# Interface replacements in a minibinder against a Burkholderiales bacteriophage-related protein

The target is a bacteriophage-related protein from Burkholderiales.

Target sequence: MITLSVPVRNGRLAVIGQALDAGAAGGLLRLYSAPRPDIGQALAEQVLLAEVRLPQPCMGSLEGGRLVFAPIGQALCRRSGVAAWARLCNSDGRWVADLDAGLPESGAEVELSKLQVFAGGAVNVELAELTE

Starting binder sequence: MSEDEKEKEEYLEMFQEALEYAEEQGADEELIDMIKDNRKFLKENWSELKNNGLLEELLEALERIMRRIEEKARQ

The predicted pose of the binder on its target:
């Protein structure tokens, strides 16, 4: 088990931000119902609830081993369900990272205004962050 | 029938009427599918939605869908 310096932790987070920013359009944040898949596990019962384009550049601040995304705002919902986790994708829709989603006090990387969403409605992404 | 069951039936009828209207207007399949999703979710989760104060948010979602249908009808 290794302990990394802040500059190295920031550098690793910057790679994630760069992967999301690499295309002509910004990356994507997709909200899903439970369960969050294990690495290598294909999606099965998870419902894609909403998708929103990330700002480009996506990084708002990167300091102290913490990447805070630039404001993301409102996601428009295509299905009804309970949001439990989020997938960050590059502009082509390919997987970059899977994150927990929850209400602001939950400790999740993606903080939502509400968890229950409805097709045709909207949900606000209040904050999204990654910590190394 | 209980007051709760009568209220649930009133909501389900409202969504059914919205669905029939959307079909009569020839709305996009995506919008029709959203109304179907709303009605199914309401039917399956009535008690949780009511107990958690979420019925107004569901109605707002339906209203957004209906506005999209009406906007496209004007084109």
């Amino acid at each position: 088990m290794i302990t990394l310096s802040v500059p190295v932790r920031n550098g690793r987070l910057a790679v994630i931000g760069q992967a999301l920013d690499a295309g002509a359009a910004g990356g994507l944040l997709r909200l899903y119902s439970a369960p969050r898949p294990d690495i290598g596990q294909a999606l099965a019962e998870q419902v894609l609830l909403a998708e929103v384009r990330l700002p480009q550049p996506c990084m708002g601040s990167l300091e102290g081993g913490r990447l805070v995304f630039a404001p993301i705002g409102q996601a428009l919902c295509r299905r009804s369900g309970v949001a439990a986790w989020a997938r960050l994708c590059n502009s082509d829709g390919r997987w970059v990272a899977d994150l927990d989603a929850g209400l602001p006090e939950s400790g999740a990387e993606v903080e939502l205004s509400k968890l229950q969403v409805f097709a045709g409605g909207a949900v606000n992404v209040e904050l999204a962050e990654l910590t190394e | 029938m209980s007051e709760d069951e009568k209220e649930k039936e009133e909501y389900l009828e409202m969504f059914q009427e919205a669905l029939e209207y959307a079909e009569e207007q020839g709305a996009d399949e995506e919008l029709i599918d959203m109304i179907k999703d709303n009605r199914k979710f309401l039917k399956e989760n009535w008690s949780e939605l009511k107990n958690n104060g979420l019925l107004e948010e569901l109605l707002e979602a339906l209203e957004r869908i209906m506005r999209r249908i009406e906007e496209k009808a004007r084109q």

All structures and effects on binding described here are computed, so they are plausible estimates rather than measurements.

## Trial 1

N38→M + L54→I + E57→Y + L58→I alters two binder helices. In the starting design, N38 hydrogen-bonds to the backbone of target A119, L54 lies against target Q116, and E57 and L58 contact target F118.

Under these replacements, predicted affinity moves sharply downward, and no reliable binding arrangement emerges. Methionine cannot reproduce the hydrogen bonding of an amide, which may contribute, but the four effects cannot be separated. The starting sequence remains the working design.

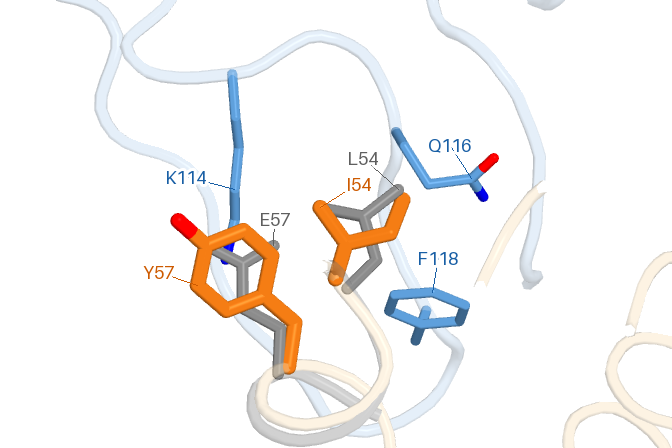
Binder E57→Y and L54→I near target K114, Q116 and F118, with old side chains gray, new ones orange and target residues blue. Dashes in these pictures mark polar contacts in a single prediction; the discussion ignores those that don't recur across predictions.

## Trial 2

L54→I + R64→F replaces two residues of binder helix 3 that rest against target Q116 and G120, respectively.

For this variant, the modelled strength of binding shrinks. I54 contacts target F118 instead, F64 only grazes target G120 and G121, and binder F41 loses target G81. A rigid ring may fit the glycine backbone less readily than a flexible arginine, although the shift at position 54 could also be responsible.

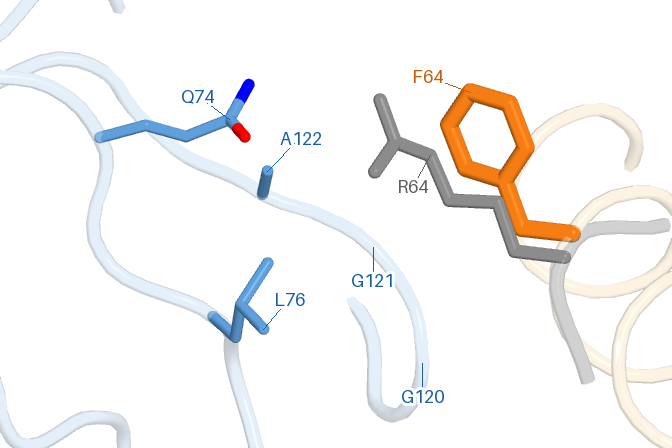
Binder R64→F beside target Q74, L76, G120, G121 and A122.

## Trial 3

F41→I + L58→A shrinks two hydrophobic binder residues. F41, in helix 2, spans target S80, G81, Q116 and F118, while L58 meets F118 from helix 3.

The pair leaves the binder's predicted hold looser than that of the working design. A58 still touches target F118, but I41 reaches only S80 and F118. Binder D37 loses packing against target S80 and A119, despite gains elsewhere that include a hydrogen bond from binder N38 to S80. A branched side chain probably covers this patch less well than a flat ring.

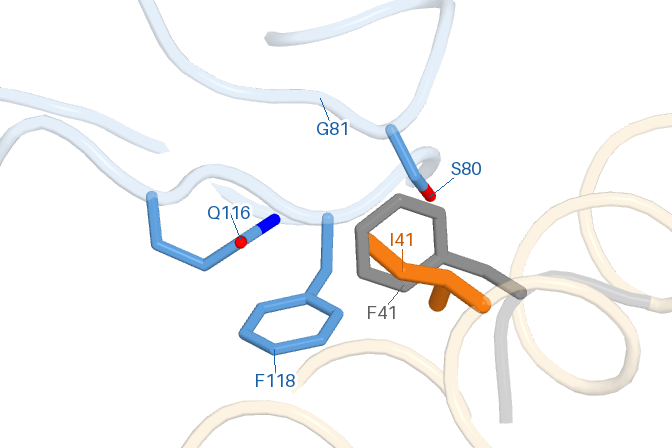
Binder F41→I with target S80, G81, Q116 and F118.

## Trial 4

D37→M + L58→F changes one polar and one nonpolar contact. Binder D37, in helix 2, forms a salt bridge with target R79, hydrogen-bonds to the backbone and side chain of S80, and touches A119. Binder L58 contacts target F118.

The predicted affinity is compromised. M37 retains only packing against R79, and F58 stays on F118, while binder F41 loses target G81 and Q116. Removal of the carboxylate's polar bonds is a likely cost, and the larger F58 may also displace F41.

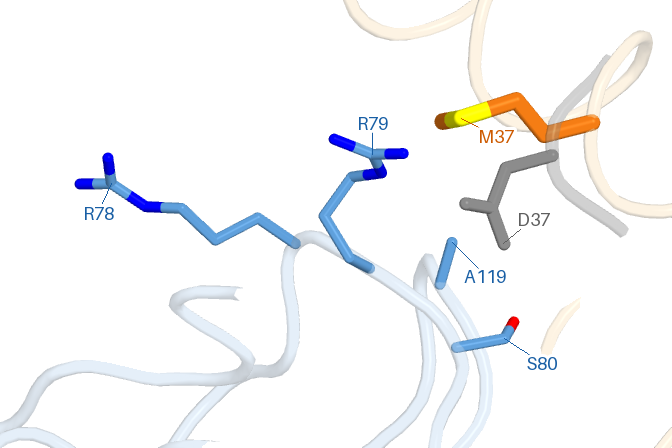
Binder D37→M alongside target R78, R79, S80 and A119.

## Trial 5

D37→E + R64→K preserves both charges. It lengthens the binder aspartate that bonds to target R79 and S80, and replaces the arginine lying against target G120.

The modelled interaction with the target suffers. E37 keeps the salt bridge and the S80 backbone bond but loses the S80 side-chain bond and its contact with target A119. K64 only skims target G120, G121 and A122. Charge alone therefore seems insufficient, with side-chain geometry mattering at one or both positions.

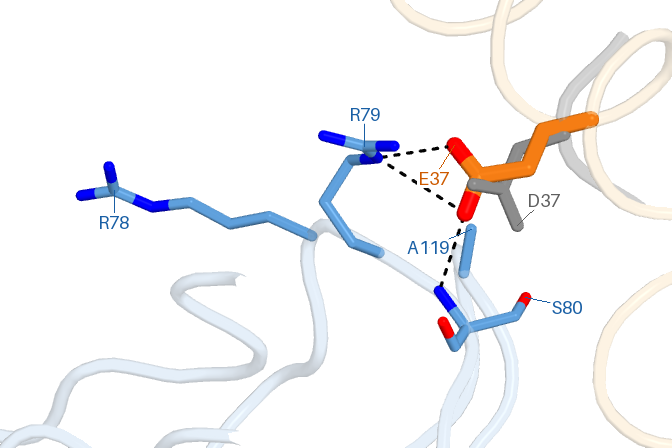
Binder D37→E near target R78, R79, S80 and A119.

## Trial 6

F41→R + R64→P replaces the binder ring covering target S80, G81, Q116 and F118, together with the helix 3 contact to target G120.

In terms of binding, the variant is predicted to be severely impaired. The binder adopts a different placement, in which neither new residue touches the target consistently. Arginine is probably costly to bury where the ring sat, and proline, lacking a backbone NH, may distort helix 3.

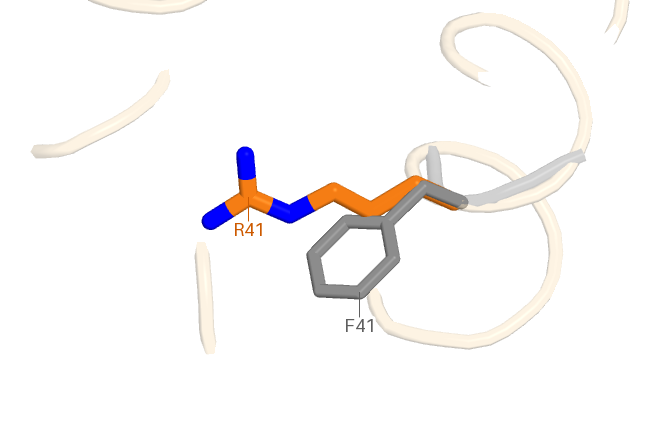
Binder F41→R, with the old binder superimposed on the new placement and no target residue near enough to draw.

## Trial 7

F41→N + L54→A + A61→V + I65→A shrinks three binder side chains and enlarges one. F41 covers the target patch around S80 and F118, L54 meets target Q116, A61 lightly brushes target F118 through G121, and I65 contacts target G120.

Under these replacements, computed affinity falls steeply, and the binder has no dependable placement. Losing so much nonpolar surface is a plausible cause, though crowding by V61 is also possible.

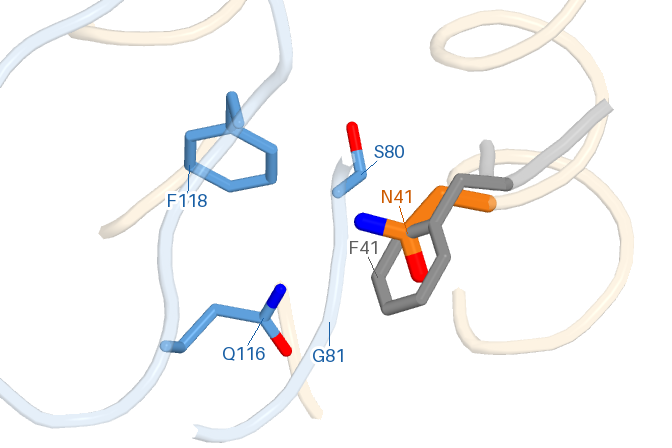
Binder F41→N with target S80, G81, Q116 and F118.

## Trial 8

F41→W + I65→N enlarges the binder ring on target S80, G81, Q116 and F118, and makes the residue against target G120 polar.

The predicted strength of binding persists at about the same level, and the working design is retained. W41 covers the same target residues, while N65 exchanges packing for a hydrogen bond to the backbone of target A119. Position 41 appears to accommodate a larger aromatic ring, although opposing effects of the two replacements could cancel.

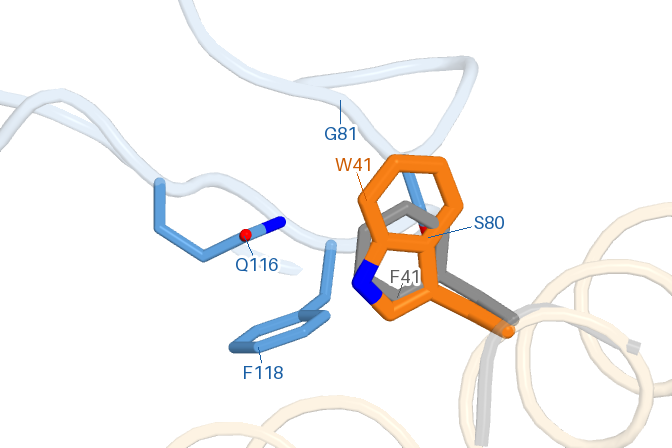
Binder F41→W beside target S80, G81, Q116 and F118.

## Trial 9

D37→P + A61→N replaces the binder's partner for target R79 and S80, and the small helix 3 residue that grazes target F118 through G121.

These replacements leave the expected hold on the target far looser, with no well-defined complex. Proline removes the carboxylate and may bend helix 2, while asparagine may be too large or polar for the space at position 61.

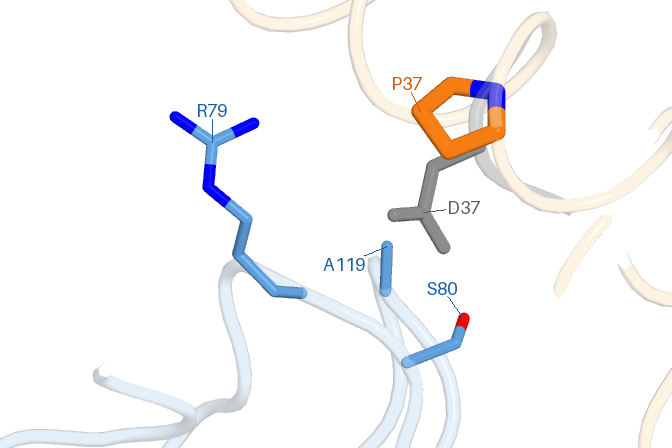
Binder D37→P near target R79, S80 and A119.

## Trial 10

D37→E + N38→V changes neighbours in binder helix 2. D37 bonds to target R79 and S80, and N38 to the backbone of target A119.

The computed affinity is heavily compromised. E37 hydrogen-bonds to S80 but loses the R79 salt bridge, and V38 touches A119 without bonding to it. The loss exceeds that in trial 5, which also contains D37→E. This suggests that hydrogen bonding at position 38 matters, although the two variants differ at position 64 as well.

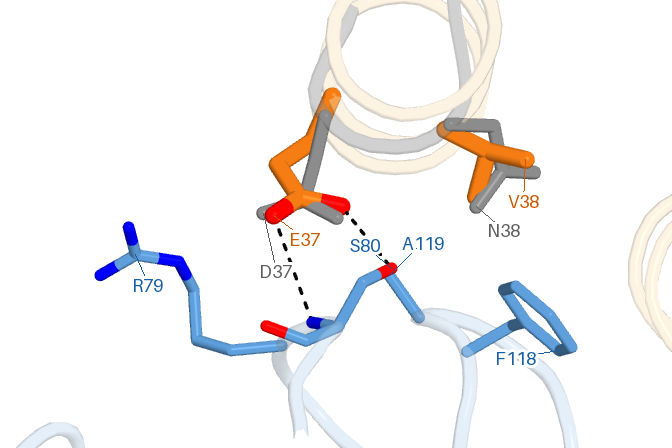
Binder D37→E and N38→V with target R79, S80, F118 and A119.

## Trial 11

M34→Q + F41→Q + E57→I + R64→I makes binder helix 2 more polar and helix 3 less so. M34 rests on target R78 and A119, F41 and E57 share target F118, and R64 meets target G120.

The predicted interaction suffers greatly, and no trustworthy contacts can be assigned. The result fits a need for a large ring at position 41, but any of the other replacements could contribute.

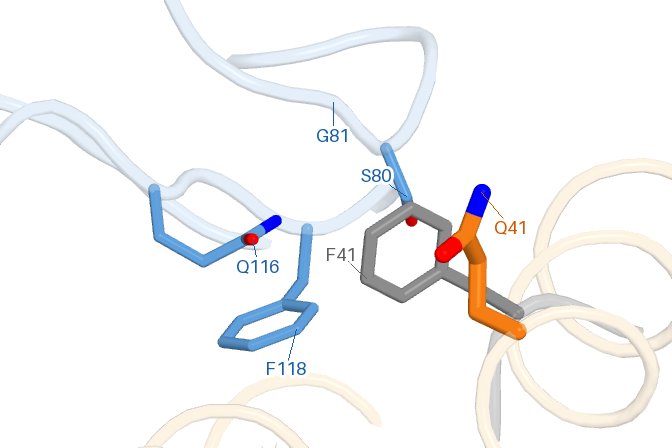
Binder F41→Q near target S80, G81, Q116 and F118, with the variant superimposed on the earlier design's placement.

## Trial 12

E57→R + L58→M reverses a charge and introduces a more flexible nonpolar side chain, at two binder positions that contact target F118.

Modelled binding is essentially unchanged, so neither replacement is kept. Both new residues touch F118. R57 also hydrogen-bonds to the backbone of target Q116 and lies against target K114, bringing two positive charges close together. The added contacts may offset that repulsion.

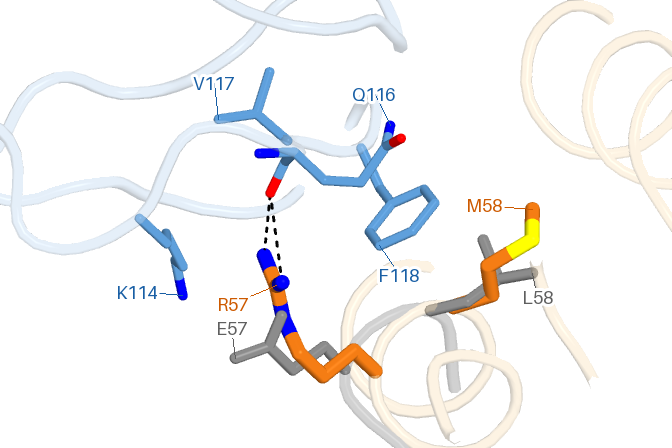
Binder E57→R and L58→M beside target K114, Q116, V117 and F118.

## Trial 13

E57→D + L58→A shortens the same two binder side chains on target F118.

Under this pair, predicted affinity moves upward, and the variant becomes the working design. Both residues still contact F118, and D57 forms a salt bridge with target K114. Binder N38 gains a hydrogen bond to target S80 and contact with F118, and binder F41 reaches target V82. Binder D37 gives up its S80 side-chain bond and its contact with target A119.

Shorter side chains may let the helices settle more closely around F118. Neither replacement is tested alone, and L58→A also occurs in the weaker variant of trial 3.

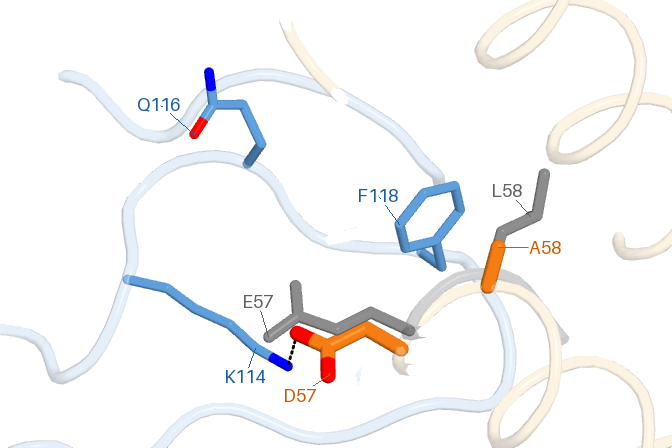
Binder E57→D and L58→A with target K114, Q116 and F118.

## Trial 14

D37→P + L54→F + A58→T + R64→Q is applied to the new working design. Here D37 bonds to target R79 and S80, L54 contacts target Q116, A58 meets target F118, and R64 only skims the target around L76 and G121.

The computed strength of binding shrinks drastically, leaving no reliable placement. As in trial 9, proline may disrupt both helix 2 and its polar contacts. Added bulk at positions 54 and 58 could compound this.

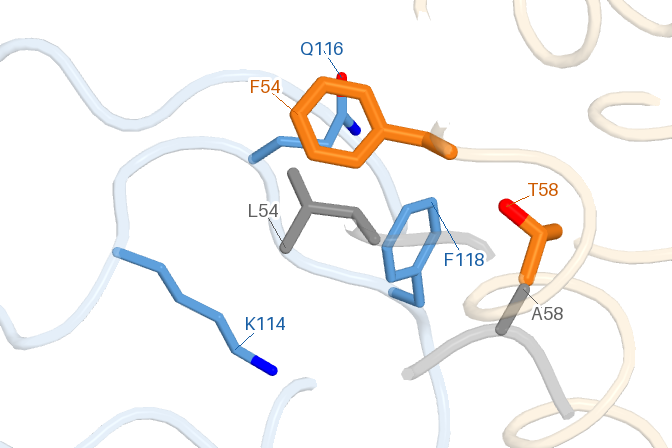
Binder L54→F and A58→T near target K114, Q116 and F118.

## Trial 15

F41→H + A61→Y changes two binder residues that now both lie against target F118. F41 also covers target S80, G81, V82 and Q116.

The pair leaves the predicted hold much looser than that of the working design, and the complex is poorly defined. Histidine is aromatic but smaller and more polar than phenylalanine, and tyrosine may not fit where alanine already meets the target. Either could account for the loss.

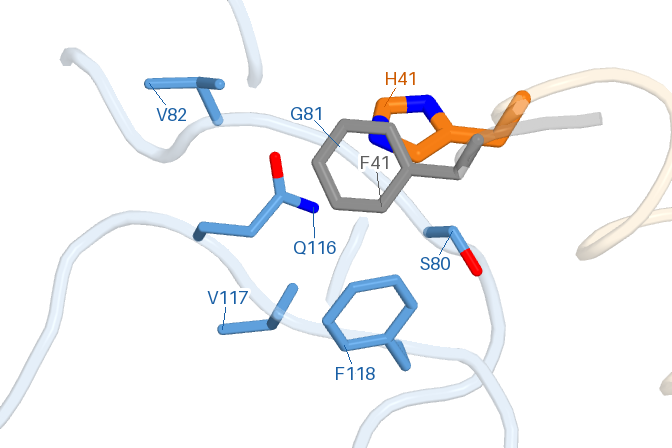
Binder F41→H with target S80, G81, V82, Q116, V117 and F118.

## Trial 16

L42→Y + D57→E enlarges a binder helix 2 residue touching target F118 and restores glutamate at the position paired with target K114.

The expected affinity is severely compromised. E57 keeps the salt bridge, but Y42 makes no consistent target contact. Binder N38 and F41 lose the contacts gained in trial 13, while binder D37 recovers its bond to the target S80 side chain. Tyrosine may disturb the packing of the helices, but the contacts alone do not explain so large a loss.

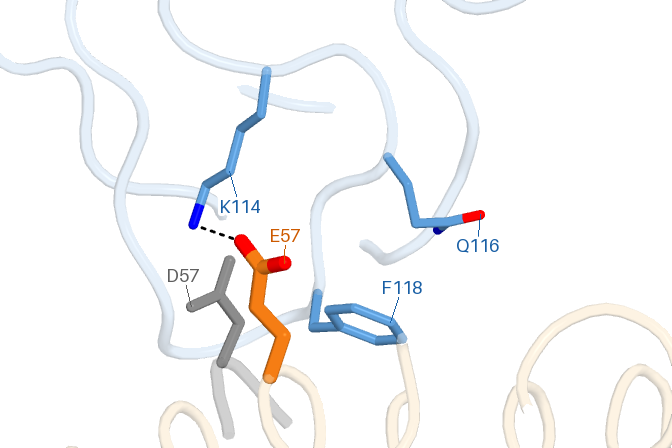
Binder D57→E beside target K114, Q116 and F118.

## Trial 17

E23→K + M34→L + N38→T + F41→Y alters binder helices 1 and 2. E23 has no consistent target contact, and M34 touches target A119. N38 bonds to target S80 and A119, and F41 covers target S80 through V82, Q116 and F118.

The predicted interaction benefits, and all four replacements are carried forward. L34 contacts target R78, A119 and G120, and T38 preserves the asparagine's hydrogen bonds. Y41 keeps the ring contacts except V82 and adds a hydrogen bond to Q116, while K23 remains outside the interface. Binder D37 regains its S80 side-chain bond, whereas binder L42 loses F118 and binder E48 loses a bond to Q116.

The tyrosine hydroxyl and the wider leucine packing are plausible contributors, but no single replacement can be credited.

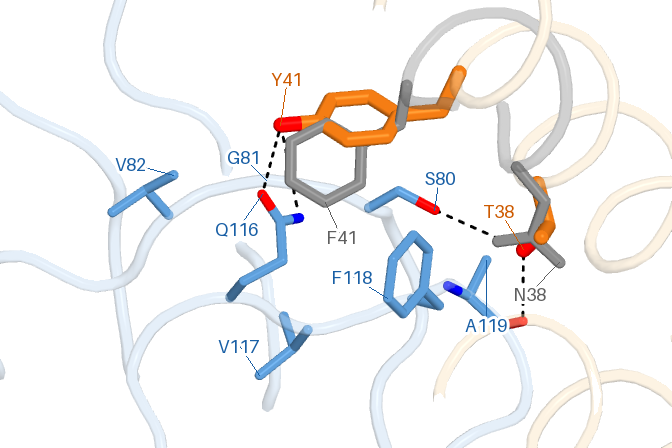
Binder F41→Y and N38→T with target residues including S80, Q116, F118 and A119.

## The final design and what the target favors

The best design overall is that of trial 17, which carries E23→K + M34→L + N38→T + F41→Y + E57→D + L58→A. It is predicted to bind far better than the starting design, with a confidently modelled interface.

Final binder sequence: MSEDEKEKEEYLEMFQEALEYAKEQGADEELIDLIKDTRKYLKENWSELKNNGLLEDALEALERIMRRIEEKARQ

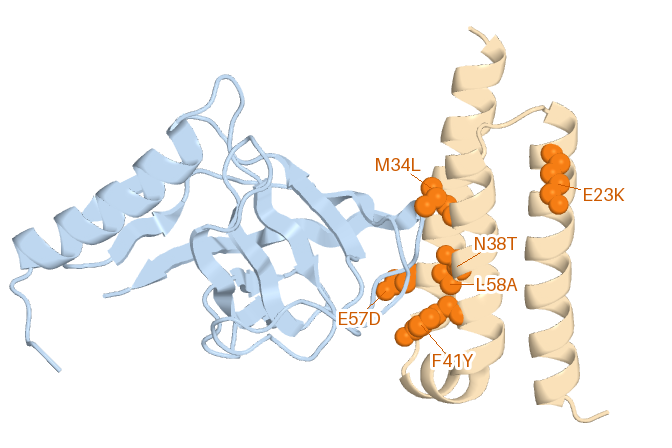
The final complex, with the target pale blue, the binder pale orange and side chains that differ from the start as orange spheres.

The predictions favor a binder that surrounds target F118 and bonds to nearby R79, S80 and A119. On binder helix 2, this means aspartate at 37, a small hydrogen-bonding residue such as threonine or asparagine at 38, and a large aromatic ring at 41. Tyrosine there can also bond to target Q116. Leucine or methionine at 34 supplies adjacent packing.

On helix 3, the favored combination is aspartate at 57 with alanine at 58 and 61, all against target F118. The salt bridge to target K114 seems secondary, since it does not rescue trial 16 and is not among the final contacts. Binder L49 and L54 cover target Q116, while binder R64 and I65 lie against target G121 and G120.

The predictions disfavor variants with proline in the interface helices, any tested substitute for D37, nonpolar residues at 38, small or non-aromatic residues at 41, or added bulk at 42 and 61. Because every trial combines replacements, each of these preferences remains an inference.